The target is a cytochrome b5 heme-binding domain-containing protein from Daphnia.

Target sequence: MNTSITDIDLSSLKKALTTATLSQQMVSLASNTFRLAASAITRLQQQQQREAELASLAHLPEYSLEQVSWHDQEDDCWIVLNDKVYNVTKLIHNHPGGSEVMMEQAGRDATLAFRSVGHSIDTIEQVDEFLVGILPAKERIYLRPAK

Starting antibody Fv, numbered sequentially along each chain: VH: EVQLVQSGAEVKKPGASVKVSCKASGYTYTSRYVYWVRQAPGQGLEWIGEIDTDDGTTNFNEKFKSRATLTVDTSTSTAYLELSSLRSEDTAVYYCARGRPSSYWGQGTLVTVSS VL: DIQMTQSPSSLSASVGDRVTITCKASQNIYDMLAWFQQKPGKAPKGLIRSADNLASGVPSRFSGSGSGTDFTLTISSLQPEDFATYYCQQGYIGITTFGQGTKVEIK

Predicted starting complex, target first:
Amino acid sequence: MNTSITDIDLSSLKKALTTATLSQQMVSLASNTFRLAASAITRLQQQQQREAELASLAHLPEYSLEQVSWHDQEDDCWIVLNDKVYNVTKLIHNHPGGSEVMMEQAGRDATLAFRSVGHSIDTIEQVDEFLVGILPAKERIYLRPAK
Amino acid sequence: EVQLVQSGAEVKKPGASVKVSCKASGYTYTSRYVYWVRQAPGQGLEWIGEIDTDDGTTNFNEKFKSRATLTVDTSTSTAYLELSSLRSEDTAVYYCARGRPSSYWGQGTLVTVSS
Amino acid sequence: DIQMTQSPSSLSASVGDRVTITCKASQNIYDMLAWFQQKPGKAPKGLIRSADNLASGVPSRFSGSGSGTDFTLTISSLQPEDFATYYCQQGYIGITTFGQGTKVEIK
Repeated sequence: MNTSITDIDLSSLKKALTTATLSQQMVSLASNTFRLAASAITRLQQQQQREAELASLAHLPEYSLEQVSWHDQEDDCWIVLNDKVYNVTKLIHNHPGGSEVMMEQAGRDATLAFRSVGHSIDTIEQVDEFLVGILPAKERIYLRPAK
Repeated sequence: EVQLVQSGAEVKKPGASVKVSCKASGYTYTSRYVYWVRQAPGQGLEWIGEIDTDDGTTNFNEKFKSRATLTVDTSTSTAYLELSSLRSEDTAVYYCARGRPSSYWGQGTLVTVSS
Repeated sequence: DIQMTQSPSSLSASVGDRVTITCKASQNIYDMLAWFQQKPGKAPKGLIRSADNLASGVPSRFSGSGSGTDFTLTISSLQPEDFATYYCQQGYIGITTFGQGTKVEIK
């Protein structure tokens, strides 16, 4: 009886462990599958947002970084933020106390400099009324189609 | 307002070198580029080259590439043009300029090359 | 190299005249063209940037137009102080080229 009960109990326990392991593997696979699907949906949403933003900008003229570099004066100041070209001349004239950071980036891509001094994406988007153009596709870093 | 002050006039013999300085002062944060331009008596403007003050990268008119050296001392906001192996046809007023396109100009430096 | 050809090389005009100076590039330089004024014994002074952008403090009688290869500086009503030589400048692809200049003489 001990051998038969022990064999039955051990066999039943092995099956239960195997079944519990399979159930944990199925829960883990479902959890991993859910996380992969959520990540894929997030990537797709981000790609759709980029494509929608590019489409909304299609009417704007393209200015190369070299062309932008010619707008580096207090009376003619352009900056690039997230591949978009902004004429910020009026901001410099209307905000003389805060203009030093903008003038340091006059005629340049200011995206990293603005981020490093704590400018948020919301602050960057507040300059949208000064939008005058977009970088050519080959010079874009942020508004690229997904691969 | 940006002000560019250049070193004084120089008289040199053929085969010598000259080094012209250009000191920037004033409020504005102008272009990182410094341009050098010369004008022979009665002639037009001739671009010599430019230097990127951020990384020291230079571009030259091929005519001057073998004889011209551009440098910048950022601690004093001073740019330098050195032109070697001078000839009489190098007699000119030499200008520095900053901004893109060359928006702020120095007063000019007359360099006379004569035997 | 990009060649810049200015026309005319010189002109004479009366006060109040409309003056037109042209500059042609040997290849497309987009809008990367500037205009300068130089009076005798003085450094050049910037008038127009990026083909049509008037520099601060420059009188509104000066205007620029064009893109690609053909560019124009216009003085709508010539004044006595406009006696000078005018230069165009291109800077496309980091190489700077000046036109040969246009001398404007006032009668």

All structures here are computed, and every judgement of binding rests on a prediction rather than a measurement.

## Candidate 1

The replacements are light D31L + light R49S. Light D31 hydrogen-bonds to target Q67, while light R49, a framework residue, forms salt bridges with target D72 and D76 and contacts W70 and Q73. The resulting antibody is predicted to bind far more loosely than its parent, the best design so far. No reliable docked arrangement emerges. Removing a positive charge from an acidic loop is a plausible cause, though either replacement could be responsible.

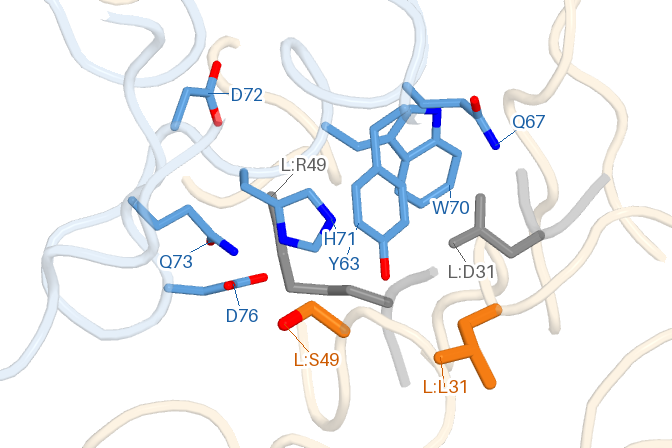
Light R49S + light D31L near target Q67, D72 and D76, with old side chains gray, new ones orange and target residues blue. Dashes in these pictures mark polar contacts in a single prediction; the description keeps to bonds found in a majority of the models.

## Candidate 2

In heavy S31R + heavy Y104L + light D31N + light Y92E, the original residues hydrogen-bond to target D72, Q73 and Q67, respectively, except light Y92, which only grazes E66. The prediction is a weaker hit than the parent. Heavy R31 merely brushes target D72 and R108, and the others hold no stable contact. The lost hydrogen bonds probably outweigh a new salt bridge between heavy R100 and target E66.

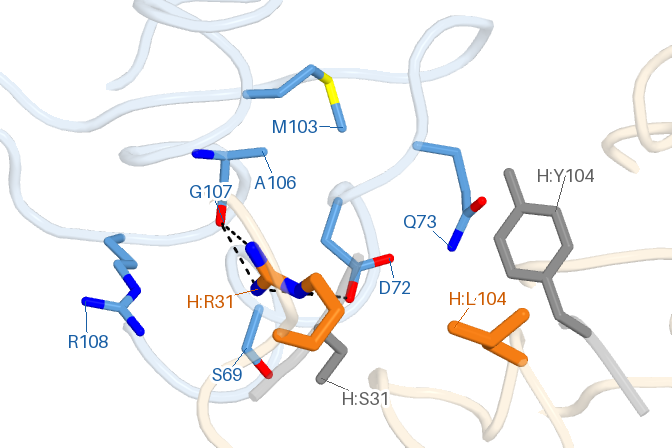
Heavy S31R + heavy Y104L near target D72, Q73 and R108.

## Candidate 3

Heavy G99S + light I93N alters both CDR3 loops. Heavy G99 scarcely reaches target D72 and Q73, and light I93 hydrogen-bonds through its backbone to target E66. The variant is predicted to bind more strongly and becomes the parent. Light N93 keeps the backbone bond, while heavy S99 gains a hydrogen bond to target D72. A small hydroxyl suits a carboxylate partner and may explain the gain, although neither replacement is tested alone.

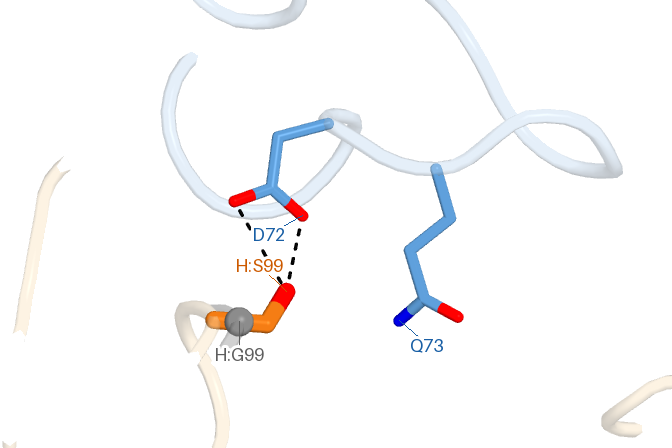
Heavy G99S beside target D72 and Q73.

## Candidate 4

This candidate carries heavy P101V + light A55Q + light Q89W + light Y92N. Heavy P101 rests against target W70, and the light residues only skim target D75, W70 and E66, respectively. The computed verdict is poorer binding. All the new side chains make marginal contact, and heavy Y104 no longer lies against target Q73. Looser packing at these sites may be the cost.

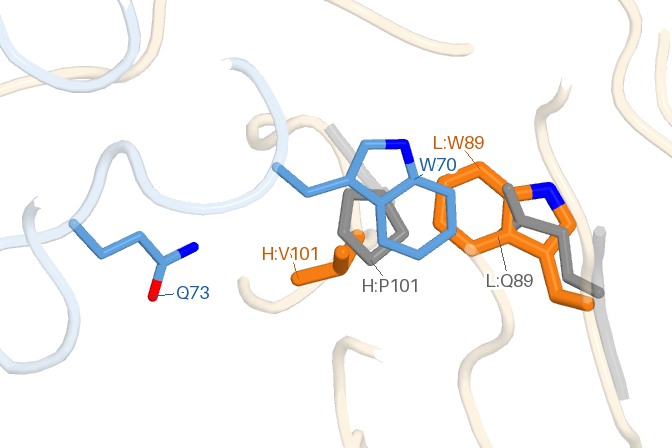
Heavy P101V + light Q89W near target W70 and Q73.

## Candidate 5

Heavy S99D + heavy R100K replaces the serine bonded to target D72 and the arginine lying against target S69 and W70. In the model, the antibody appears to bind less tightly. Heavy K100 retains W70 and makes a backbone bond to D72, but heavy D99 puts a negative charge beside that same aspartate. Repulsion in place of a hydrogen bond is a likely penalty.

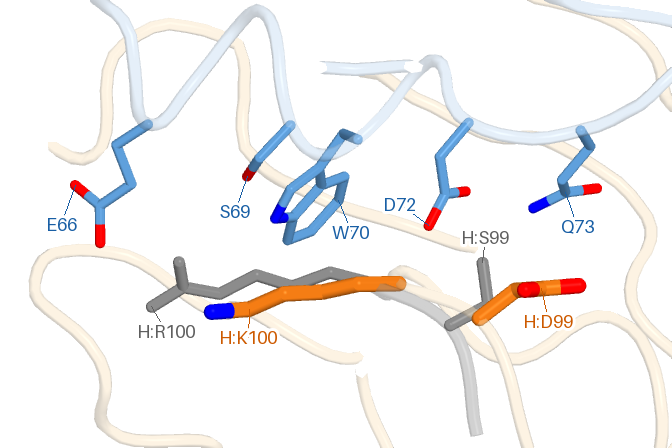
Heavy R100K + heavy S99D near target S69, W70 and D72.

## Candidate 6

Heavy R100H + light D31Y changes the arginine against target S69 and W70 and the aspartate bonded to target Q67. After these replacements, the antibody is expected to bind much more loosely. It cannot be placed on the target with confidence, so contacts offer no explanation.

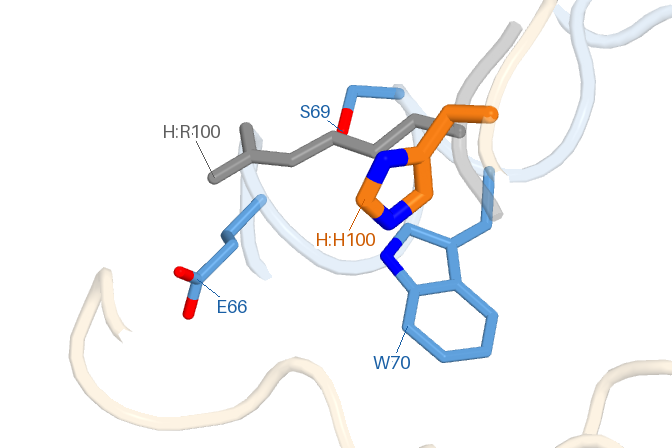
Heavy R100H near target E66, S69 and W70, with the variant laid onto the earlier design's pose.

## Candidate 7

Under evaluation is heavy R32D + light G94E. Heavy R32 lies against target R108 despite their like charges, and the light G94 backbone bonds to target E66. The result is predicted to be a far looser binder. Heavy D32 forms no lasting contact, so the opposite charge yields no salt bridge. Light E94 keeps the backbone bond but may bring an unwelcome acid near target E66.

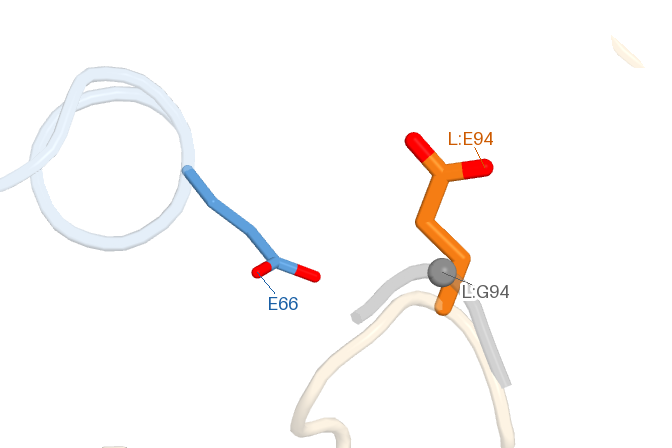
Light G94E beside target E66.

## Candidate 8

Heavy R32Q + light G91L pairs a neutral replacement beside target R108 with a bulkier one at a glycine that skirts target E66 and W70. The model indicates a much weaker hit. Heavy Q32 hardly reaches R108, while light L91 settles against W70. The arginine's reach may matter more than its repulsion, or the leucine may crowd the site.

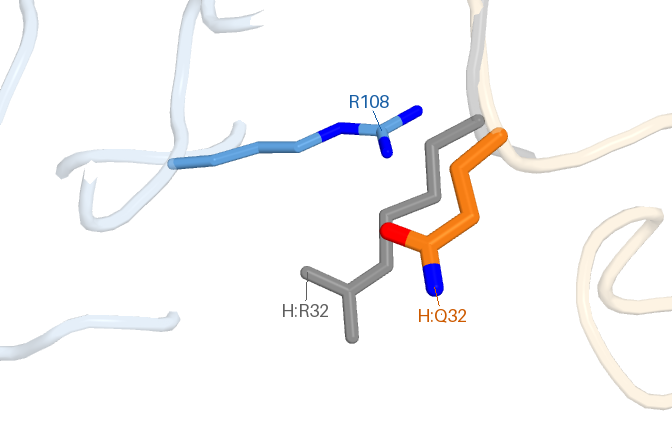
Heavy R32Q beside target R108.

## Candidate 9

In heavy S31A + heavy R100L, the serine by now only grazes target D72 and R108, and the arginine meets target S69 and W70. The variant is computed to bind less strongly. Heavy A31 makes no consistent contact, and heavy L100 preserves the packing. However, heavy S99 loses its bond to target D72 and heavy Y104 its packing with Q73, suggesting that the arginine helps position CDR-H3.

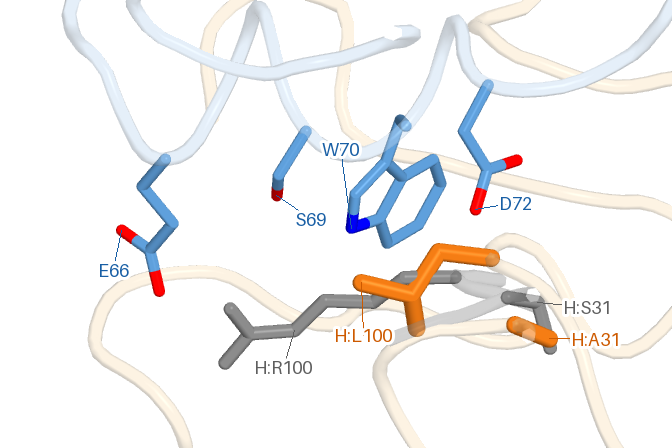
Heavy R100L + heavy S31A near target S69, W70 and D72.

## Candidate 10

The replacements are heavy S99G + heavy P101F + light I29V + light L33F. Heavy S99 bonds to target D72, heavy P101 abuts W70, light L33 brushes W70, and light I29 has no regular partner. The predicted outcome is much poorer binding. Heavy F101 still meets W70, but the D72 bond disappears and neither light replacement engages the target. Heavy R100 and Y104 also lose packing, perhaps because the added bulk displaces their loop.

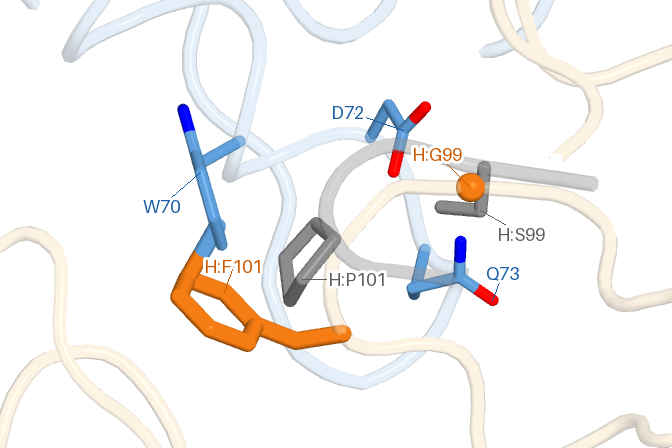
Heavy S99G + heavy P101F near target W70, D72 and Q73.

## Candidate 11

Next comes heavy Y29D + heavy S103R + light L33F + light G91D. Heavy Y29 covers target M103 and E104 and bonds to the D72 backbone, heavy S103 bonds to target Q73, and both light residues skim target W70. The modelled antibody appears to bind far less tightly. Heavy R103 keeps Q73 and adds a salt bridge to target D75, and light D91 meets W70 while light F33 stays marginal. Heavy D29 disengages, and losing the aromatic contact may outweigh these gains.

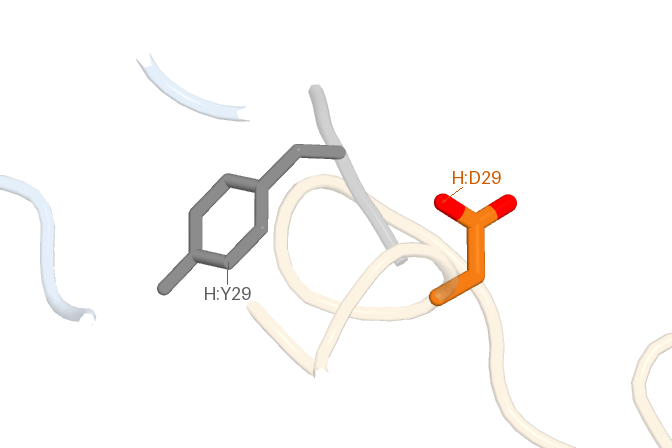
Heavy Y29D, with the old binder laid onto the new pose and no target residue close enough to draw.

## Candidate 12

This candidate combines heavy Y104L + light M32Y + light S50T + light N53H. Light M32 nestles against target E66, Q67 and W70, while heavy Y104, light S50 and light N53 hydrogen-bond to target Q73, H71 and D76, respectively. The prediction is that it binds more loosely. Heavy L104 disengages, light Y32 loses E66, and light T50 and H53 trade their bonds for packing. Heavy R100 also leaves target W70 and light D31 loses its Q67 bond, so the larger side chains may be rearranging the interface.

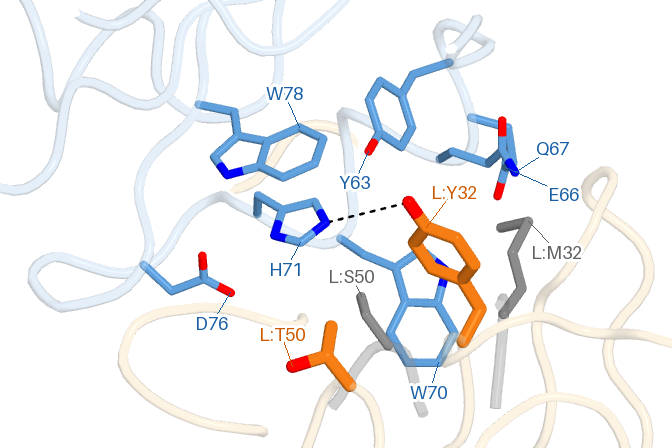
Light M32Y + light S50T near target E66, Q67, W70 and H71.

## Candidate 13

Heavy R32I + light R49Q removes the arginine against target R108 and the one bridging target D72 and D76. The product is predicted to be a much looser binder. Heavy I32 still contacts R108 and light Q49 bonds to target Q73, but the salt bridges are gone. As in candidate 1, the acidic loop loses its countercharge, a likely contributor.

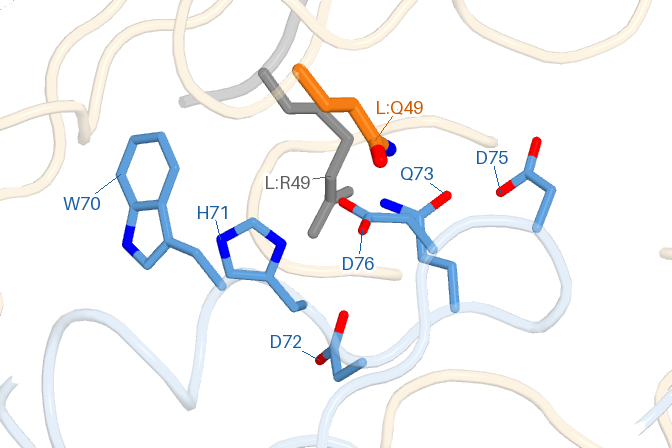
Light R49Q near target D72, Q73 and D76.

## Candidate 14

In heavy P101A + light M32L + light D52N + light Y92K, the proline and methionine both meet target W70, the methionine also touching E66 and Q67. Light D52 has no steady partner, and light Y92 grazes target E66. The candidate is a stronger predicted hit and becomes the parent. The new residues keep essentially the same contacts, which leaves the gain unexplained. Removing an acid and adding a base may suit this negatively charged surface.

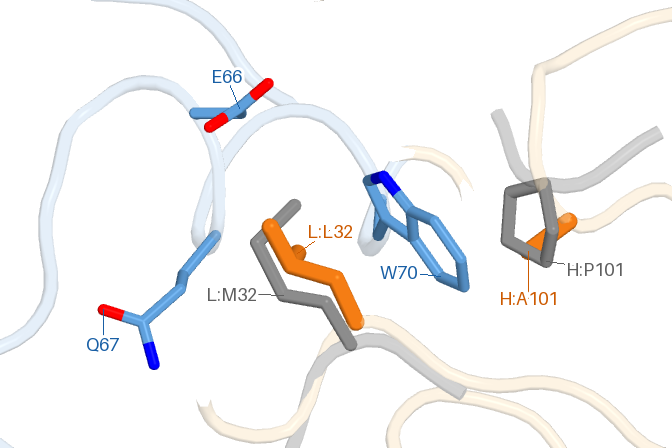
Light M32L + heavy P101A near target E66, Q67 and W70.

## Candidate 15

Heavy Y29M + light L32Y changes the tyrosine over target M103 and E104 and the leucine against target E66, Q67 and W70. The variant is predicted to bind much less strongly. Light Y32 keeps its neighbors and adds a bond to target S64, but heavy M29 disengages, and the salt bridge to target R108 passes from heavy D54 to heavy D52. As in candidate 11, the lost heavy Y29 ring is a suspect, though tyrosine at light 32 also accompanied the decline in candidate 12.

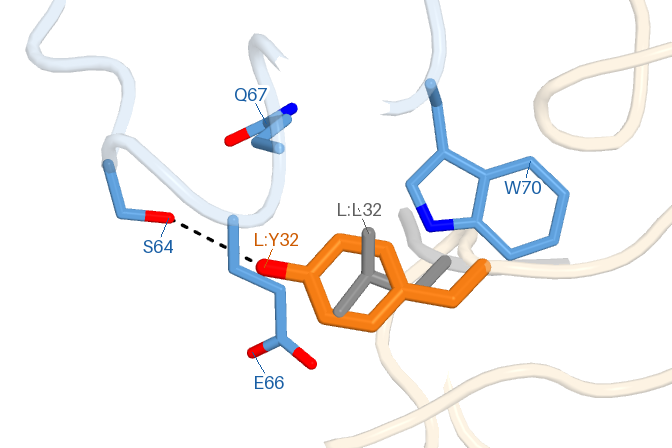
Light L32Y near target S64, E66, Q67 and W70.

## Candidate 16

Light L33V + light A55Q alters residues that only brush target W70 and D75, respectively. Predicted binding is about unchanged, and the parent is retained. Light V33 remains marginal, light Q55 has no stable contact, and light R49 loses a bond to target Q73. Both positions seem peripheral enough to tolerate these changes.

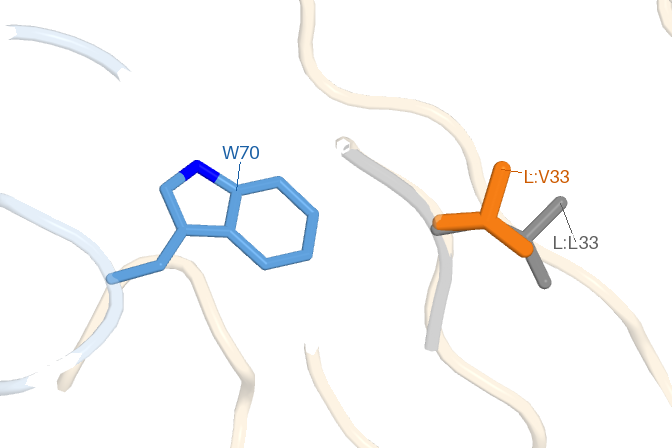
Light L33V beside target W70.

## Candidate 17

Light L33V + light N53I pairs the same replacement near target W70 with one at the asparagine bonded to target D76. The modelled antibody appears to bind about as tightly, so the parent stands. Light I53 rests against D76, light V33 stays peripheral, and heavy S99 gains a bond to target Q73. The asparagine's hydrogen bond seems dispensable here.

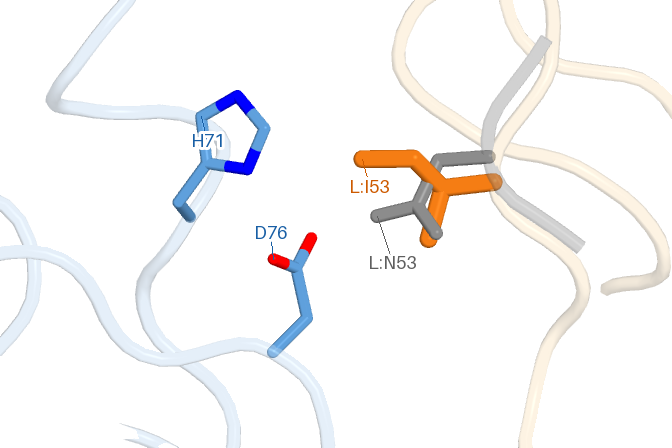
Light N53I near target H71 and D76.

## What the predictions favor

The best design is candidate 14, carrying heavy G99S + heavy P101A + light M32L + light D52N + light Y92K + light I93N. It is predicted to bind better than the starting antibody, with a moderately confident interface.

Final sequence: VH: EVQLVQSGAEVKKPGASVKVSCKASGYTYTSRYVYWVRQAPGQGLEWIGEIDTDDGTTNFNEKFKSRATLTVDTSTSTAYLELSSLRSEDTAVYYCARSRASSYWGQGTLVTVSS VL: DIQMTQSPSSLSASVGDRVTITCKASQNIYDLLAWFQQKPGKAPKGLIRSANNLASGVPSRFSGSGSGTDFTLTISSLQPEDFATYYCQQGKNGITTFGQGTKVEIK

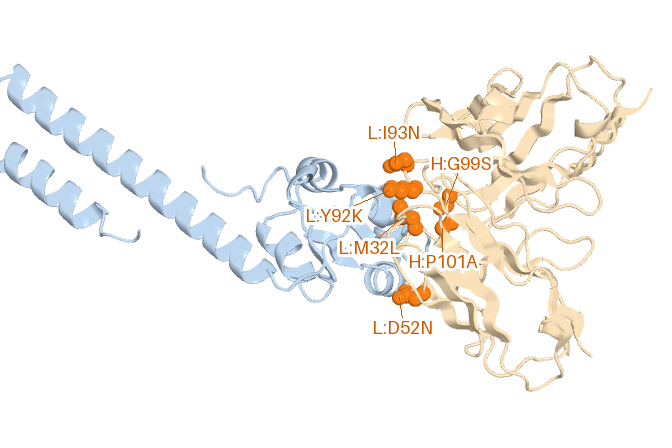
The final complex, with the target pale blue, the binder pale orange and side chains that differ from the start as orange spheres.

Because replacements came in groups, preferences at single positions remain inferences. At the target's acidic loop, the predictions favor arginine at light 49, which finally bridges D75 and D76, and a small hydrogen-bond donor at heavy 99 for D72. Around target W70, they favor arginine at heavy 100, with compact nonpolar side chains such as heavy A101 and light L32. Heavy Y104 against target Q73, light D31 bonded to Q67, light S50 bonded to H71, and the light 93 and 94 backbone bonds to E66 complete this patch. Toward target M103, E104 and R108, the favored residues are the aromatic heavy Y29, the long heavy R32 and the salt-bridging heavy D54.

The predictions disfavor new acids near target E66 or D72, aromatic rings at heavy 101 or light 32 and 33, and replacing the glycine at light 91. They tolerate light V33, Q55 and I53, without apparent gain.